# Shaping a minibinder for a Vibrio lipid A acyltransferase

The target is a putative lipid A biosynthesis lauroyl/myristoyl acyltransferase (LABLAT, HtrB) from Vibrio.

Target sequence: MTDNHKLEKIAKRTRTFIRTPFLFKKCLASMIAPILHSTRYKIANQGLMRVFPDSQPEWRKKVSRAAAKQTLDNLMGICHLNALNFQSDDGLQQIIEHAKQGKGGVILCPHTGIYDAVTWYLNQQGVPTQTIFGAGKDGKRETENTIIEVVADELDIPFVERGNNSILGLVQSISKGNWIIFHMDLRSEGVATEFFGFETQIPATPFFIAQKLGCPAYLHHTLSSKGTQILSFTKLEPRDDLVGKARMEAEASMAMEYMEVVIRENPEQWIWHYNRWK

Starting binder: MSFKEKSKFLEEEIAEMMYEYFNGNPEEFKKFFSEFFDDDGEEFVEFIYDFLKYFLFDDGDDDESDKEFYKKLEELFKELFKEFKKFLKKNKK

The two are predicted to dock like this:
């Protein structure tokens, strides 16, 4: 089978899967969740022990089972955003006012709740918002790239156009009034910081852009509560008292501390089965 | 799995939902089946694994866990495929 023929088949299957009933996907999530928990519990347990060192083994197993279920429910829920209920807070109104003035900005968030729903939801609220697709362009990820492109197209989720993933492209997009979503809770080369007391790095890009443009930056998270997505937005107050690397590190620390609180308070809603500390 | 009763209950819910979804439209059913349940469901397992992997495991950090996950998915969907075929035979009209 040629590469083009294989990719066309994958695209068609992705469209068909997205269009299956939500109940079918909920049932799949319930069946797959125990498999996710059992096969990746070593990873989840290590993460839970880092964050909750005084926790009991049975509590960690309970959280891992719940988080596996929630993670799969969230993934299946991306396919049915129109069927979900959403609630938000006063921070959303601040972002809407910025958007009415033609101002763009950056939004920093963890992988909690249906963490990709924010891009779709903000556009529904009149806030031009794009997500950064981690579409690596090596040939080994063609299947995944095809799946995610079809998902985005089918769900009407705007992306940063290919070739505009650079800092310059993002600056231009934000200068035109767009909002860019950055998920900041996974390890990535960039600014040195701490996460739950452990040394790590996170992307420097959103902090650099916010400083360069003087645009708004918001800390955000989504939580799932009985089928409702509850979105919260809090302004990241700029550290104008600092310059350069020191400012970037201070603002990164503020973002990490925000995400730590969210995860500590809602441990069953974070993606523990992803190896964040490798 | 420690949830035999839950698993049996979920299979019944899936069968009922599929019956409603395809009721009165055999061409849509044939299209859905051919898309997802080919010979023995191997292509569906590969698709669902790639779909889940992209959103869940995009770090490539543990080959043994990934192999075990794929194997257990394979076992799950082969059973689902069998139950789906049995449902179709009972409701062929």

All structures and binding outcomes here are computed predictions rather than measurements.

## Helices 1 and 2 and their partners

Trial 1, M17K+F36Q, is predicted to be inconsequential for binding, so the starting binder remains the template, the best design so far. On binder helix 1, K17 keeps methionine's contact with target L23 but loses F24. On helix 2, Q36 keeps target T16 while giving up R13 and F17. Both polar side chains have carbon-rich stems, which may preserve enough packing.

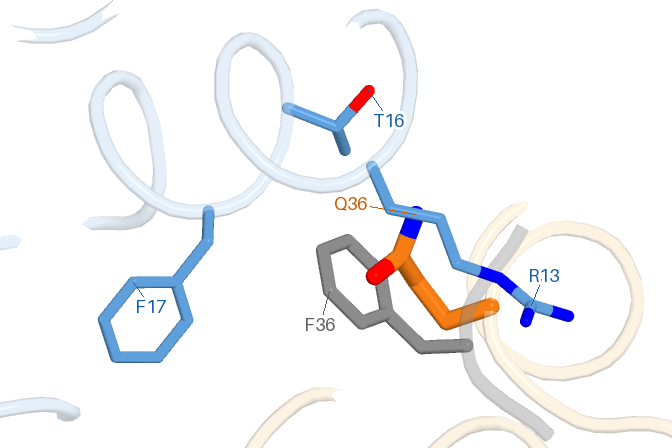
F36Q beside target R13, T16 and F17, with the old side chain gray, the new one orange and target residues blue. In every panel, a dashed line is a polar contact in that particular model; the text counts only contacts that most of the models share.

Trial 2 is F36L+D58Q+L73E+L76M, and its predicted effect on binding is strongly unfavorable. Binder L36 only grazes target T20, and Q58 loses the salt bridge to target R141. On helix 4, E73 leaves target I32 for T39 and R40, while M76 leaves target M31 and I35 for T39. The whole binder shifts, perhaps partly because a charge replaces a greasy contact at position 73.

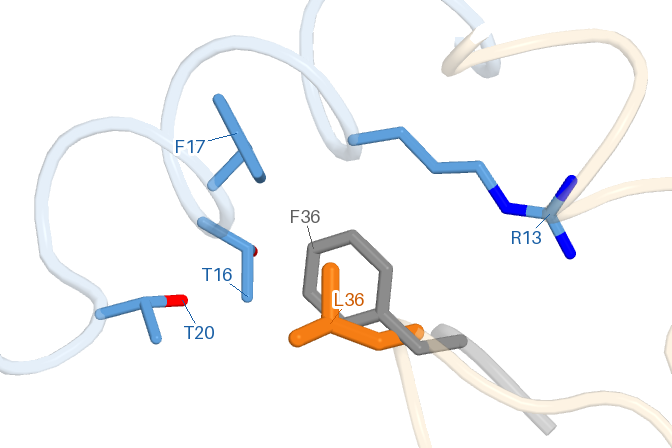
F36L with target R13, T16, F17 and T20.

In terms of predicted binding, trial 3, M17F+D50K, is neither a gain nor a loss. The binder's new F17 rests on target P21 instead of L23 and F24. Binder D50 sits against target T143, whereas K50 only brushes that area. Neither original side chain seems essential.

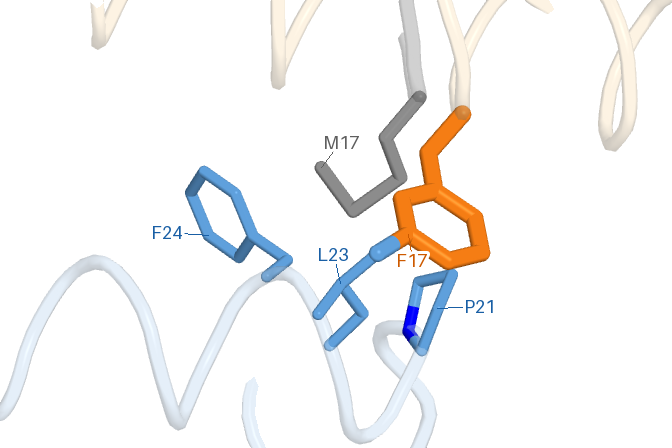
M17F near target P21, L23 and F24.

## The packing faces of helices 3 and 4

Predicted binding after trial 4, E43P+F69P, is reduced. Binder P43 loses the salt bridges to target K9 and R13. Binder F69 lies across target I32, I35, L36 and T39, but P69 reaches only T39. Proline also lacks the backbone hydrogen that helices rely on, so strain may add to the cost.

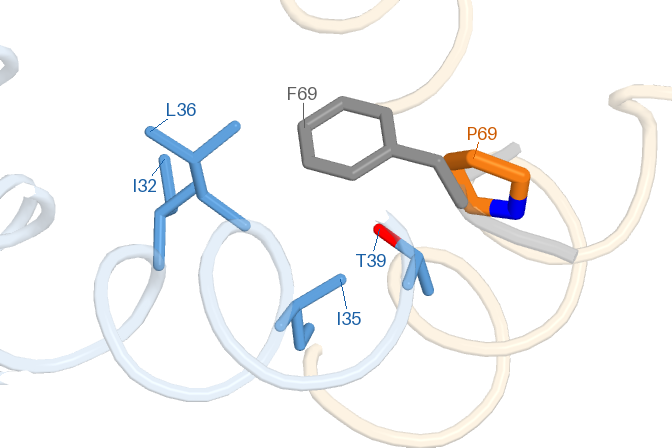
F69P with target I32, I35, L36 and T39.

With L52I+L76V in trial 5, modelled binding appears unaffected. Binder I52 keeps target I32 and adds L72, while V76 still meets target M31 and I35. Exchanging one branched hydrophobic side chain for another plausibly preserves the fit against these nonpolar residues.

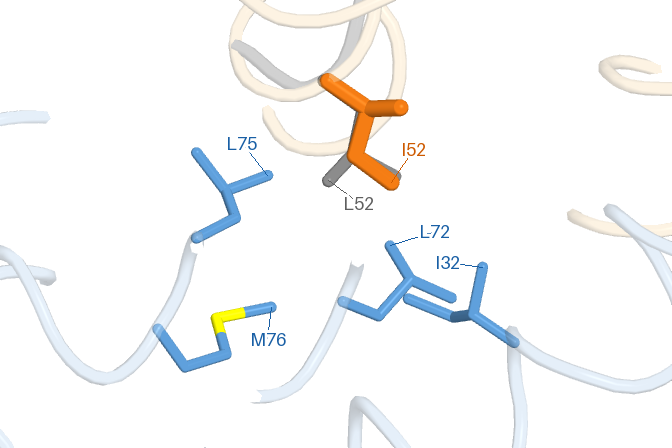
L52I among target I32, L72, L75 and M76.

For the binder carrying E35Y+F51Y in trial 6, predicted association is on par with the template. Binder Y35 trades a salt bridge to target K12 for hydrogen bonds with R13 and T16. Binder Y51 stays on target F17, loses I147, and hydrogen-bonds to the L75 backbone instead of packing there. The new bonds may simply offset the losses.

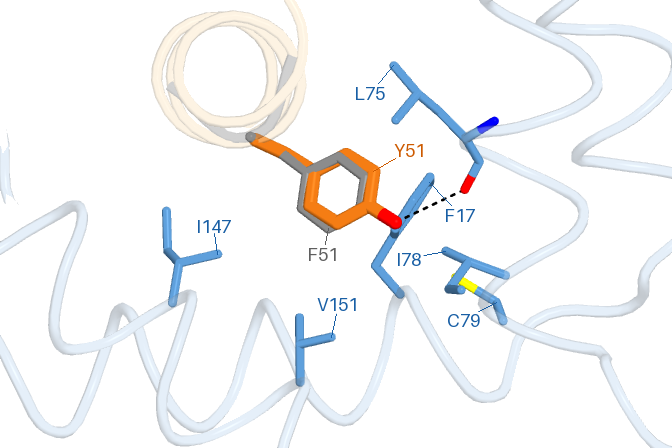
F51Y amid target residues including F17, L75 and I147.

Trial 7, M1N+L56M+E68L+K72L, appears to matter little for computed binding. Binder position 1 has no lasting contact either way. M56 settles on target L36, which leucine only skims. Binder L68 keeps target T39, and binder L72 keeps target I35 but loses T39. Added hydrophobicity on helix 4 brings no evident reward in this combination.

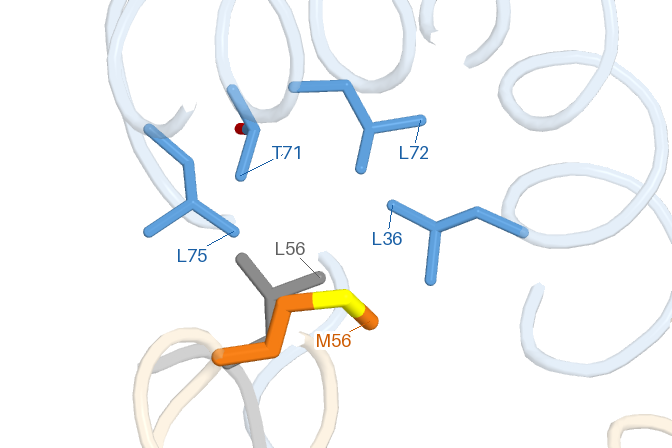
L56M beside target L36, T71, L72 and L75.

Trial 8 brings L10F+F47Y, with a neutral predicted effect on binding. Binder F10 holds target M31 but lets go of S30. Binder Y47 keeps target R13 and T14, reaches I10 and hydrogen-bonds to T14, yet it loses target F17. A polar contact gained for an aromatic one lost may be an even trade.

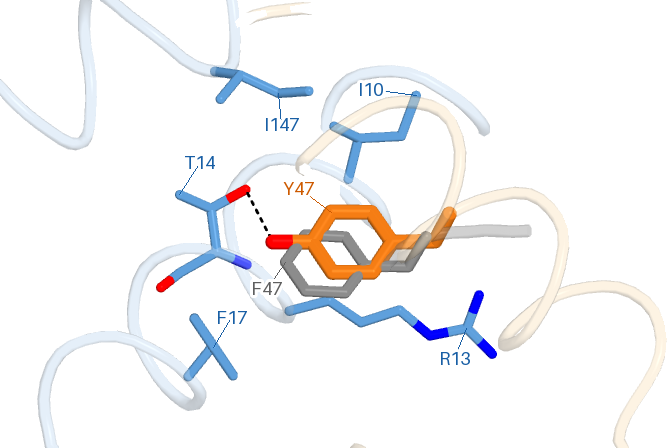
F47Y with target I10, R13, T14, F17 and I147.

## The acidic loop and the surrounding helices

For predicted binding, trial 9, F32Y+D58E, is no step forward or back. Binder Y32 rests on target T20 just as phenylalanine does. In the loop after helix 3, the longer E58 gives up the salt bridge to target R141 and lies against Y274, hydrogen-bonding to it. That bridge therefore looks dispensable, at least when another contact replaces it.

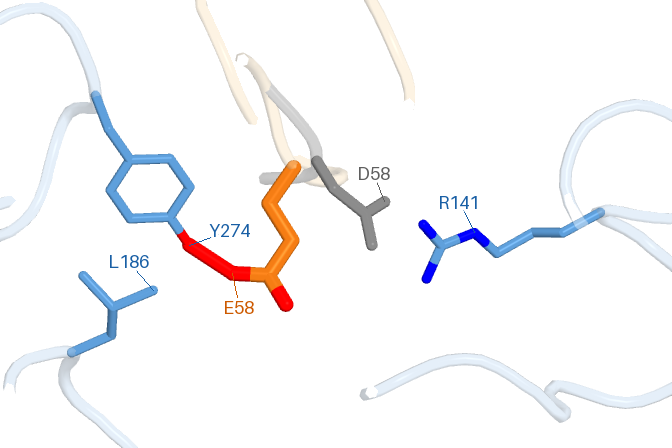
D58E near target R141, L186 and Y274.

After trial 10, E35W+L56F+G60W+F69N, predicted binding is sharply reduced. Binder F56 and W60 turn glancing contacts into packing, on target T71 and R40 respectively. However, W35 leaves target K12 and T16, N69 loses phenylalanine's whole patch from target I32 to T39, and the binder changes position. Either the added bulk or the missing ring could be responsible.

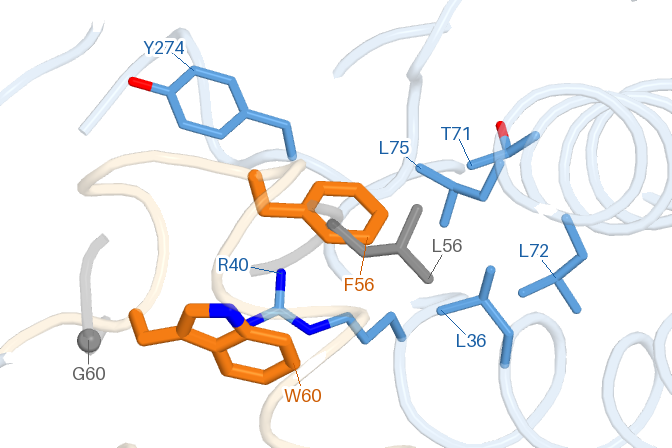
L56F+G60W with target residues including L36, R40, T71 and Y274.

In the presence of E35Q+F47M+F69Y+L76E, trial 11, modelled binding appears greatly diminished. Binder Q35 disengages, and M47 slides from target T14 toward T16. Binder Y69 merely skirts target T39, R40 and K42, while E76 keeps target I35 but loses M31. The binder again sits differently, possibly because a hydroxyl and a charge suit this greasy stretch poorly, though no swap is isolated.

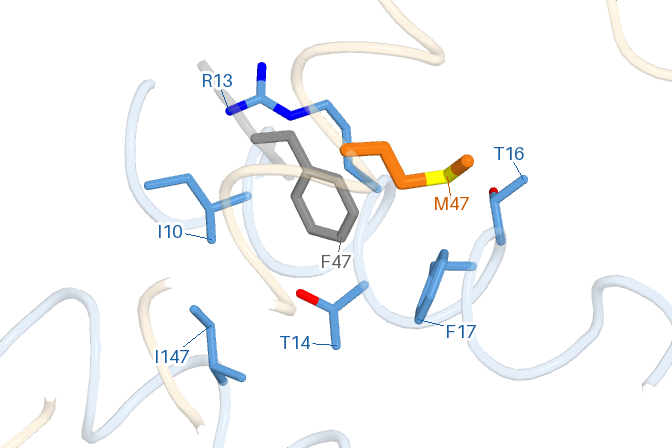
F47M beside target residues including R13, T14, T16 and F17.

## Charged side chains around the interface

With M17K+E68K, the trial 12 binder is expected to associate about as well as the template. Binder K17 again retains target L23 without F24. K68 touches target T39 just as glutamate does, and reversing a charge beside a neutral threonine probably matters little.

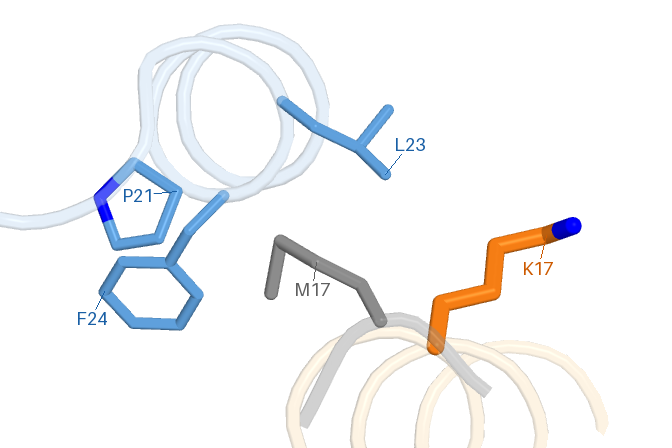
M17K near target P21, L23 and F24.

Trial 13, F36R+E43A+E68R+L76I, is predicted to be detrimental to binding. Binder R36 hydrogen-bonds to target T16, but it loses F17 and brings a positive charge close to K12. Binder A43 cannot form the salt bridges to target K9 and R13. Meanwhile R68 loosens from target T39, and I76 loses target M31. Adding a base and removing an acid beside this positive target helix is a likely cause.

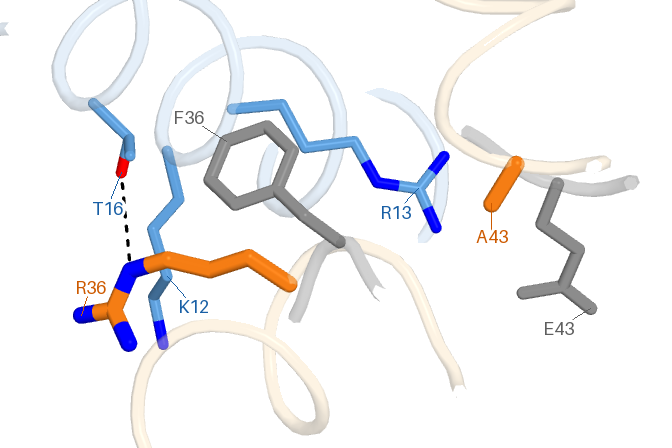
F36R+E43A with target K12, R13 and T16, the old binder overlaid on the new pose.

## The aromatic side chains of helix 3

Trial 14 is F47W+S65E, and its predicted effect on binding is favorable, so both swaps enter the template. Binder W47 keeps target R13, T14 and F17, adds I10 and hydrogen-bonds to T14. Tryptophan's broad ring and NH group thus seem to offer what tyrosine does without sacrificing F17. Binder E65 exchanges a hydrogen bond to the target T39 backbone for packing against R40 and I43, so either swap may contribute.

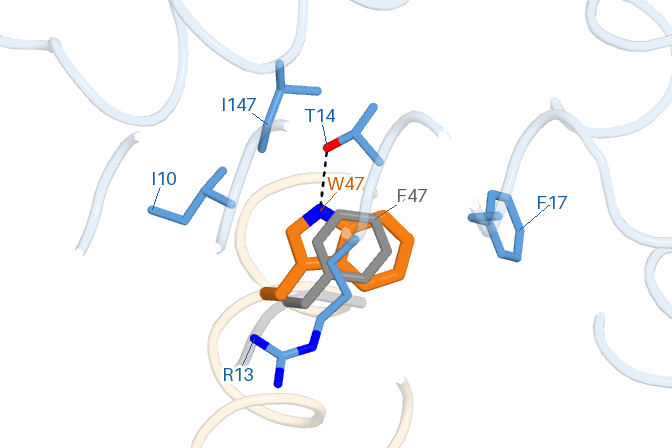
F47W with target I10, R13, T14, F17 and I147.

In terms of predicted binding, trial 15, W47F+F51Q+F55V+L76A, is a step back from the new template. Binder F47 retains only target T14 and F17. Q51 gives up close packing with target F17, L75 and I147, V55 no longer reaches target L75 and V151, and A76 loses target I35. The smaller side chains probably leave the hydrophobic surface underfilled.

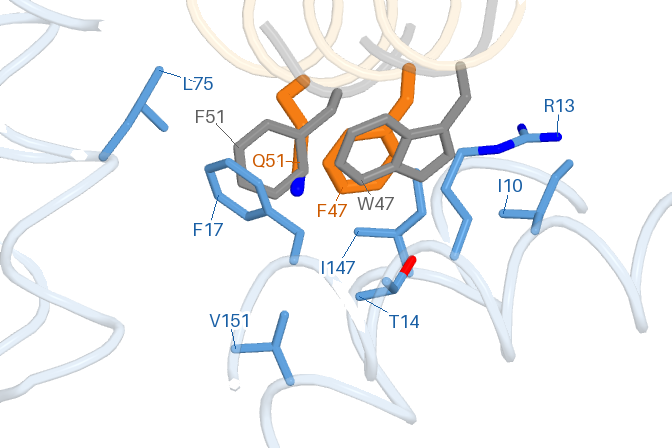
W47F+F51Q among target residues including I10, T14, F17, L75 and I147.

## Around target F24, M31 and I35

Predicted binding after trial 16, S7M+E11A+I14T+F36L, is improved, and all four swaps are carried forward. Binder M7 comes within grazing distance of target M31, while A11 mostly withdraws from it. Binder T14 keeps isoleucine's partners, target F24, C27 and M31. Binder L36 moves from target R13, T16 and F17 onto F24.

Elsewhere, binder F3 gains target I35, and binder M18 and Y21 gain target L23, suggesting that helix 1 settles more snugly. F36L also belongs to the much poorer trial 2, so the accompanying swaps evidently matter.

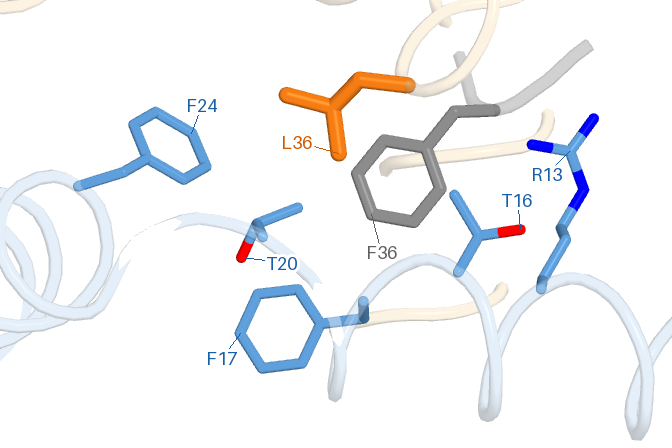
F36L with target R13, T16, F17, T20 and F24.

With D63E+L76S in trial 17, modelled binding appears enhanced, and both swaps join the template. Binder position 63 has no stable target contact before or after, and S76 only brushes target M31 and I35, where leucine packs. These local contacts do not explain the gain. Binder F3 and M7 now meet target P34, so a small rearrangement is one possibility.

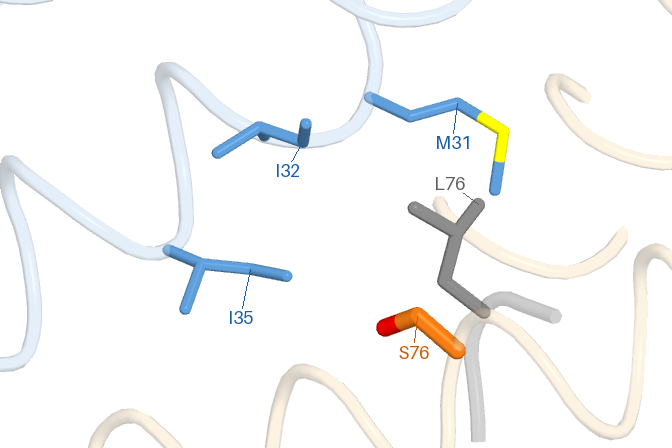
L76S beside target M31, I32 and I35.

## The whole interface

The best design comes from trial 17. It carries S7M+E11A+I14T+F36L+F47W+D63E+S65E+L76S and is predicted to bind far better than the starting binder.

Final sequence: MSFKEKMKFLAEETAEMMYEYFNGNPEEFKKFFSELFDDDGEEFVEWIYDFLKYFLFDDGDDEEEDKEFYKKLEESFKELFKEFKKFLKKNKK

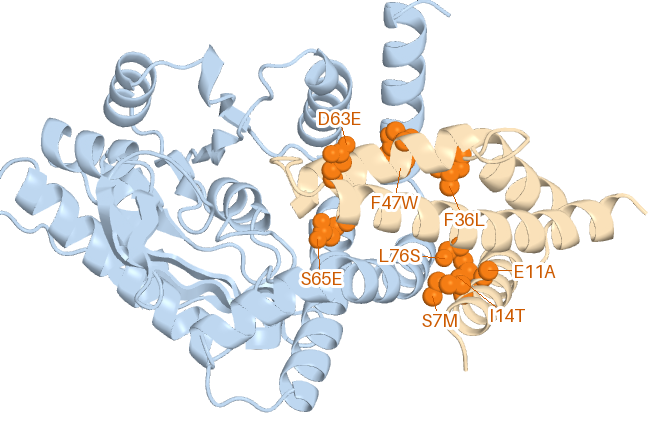
The final complex, with the target pale blue, the binder pale orange and side chains that differ from the start as orange spheres.

## What this target wants from a binder

The predictions favor large aromatic side chains along binder helix 3. W47 covers target I10, R13, T14 and F17, while F51 and F55 meet the hydrophobic surface around target L75. Tyrosine is tolerated in place of the starting phenylalanine at 47 or 51, but the design that shrinks 47, 51 and 55 together fares worse.

On helix 4 they favor phenylalanine at 69, spanning target I32, I35, L36 and T39. Every trial that replaces it loses ground, although always alongside other swaps. The same holds for binder E43, whose negative charge complements target K9 and R13. Acids at binder 61, 62 and 66 pair with the positive patch formed by target R40 and K278.

Helices 1 and 2 supply mostly nonpolar contacts around target L23, F24 and M31, with leucine at binder 36 in the best design. Binder positions 17 and 68 accept varied chemistry, and 76 can be as small as serine.

The predictions disfavor combinations that put proline in the helices, add positive charge near target K12 and R13, or place glutamate at binder 73 or 76, facing the greasy target M31, I32 and I35. The steepest predicted losses all come with a shift in the binder's position, while the gains refine the existing fit.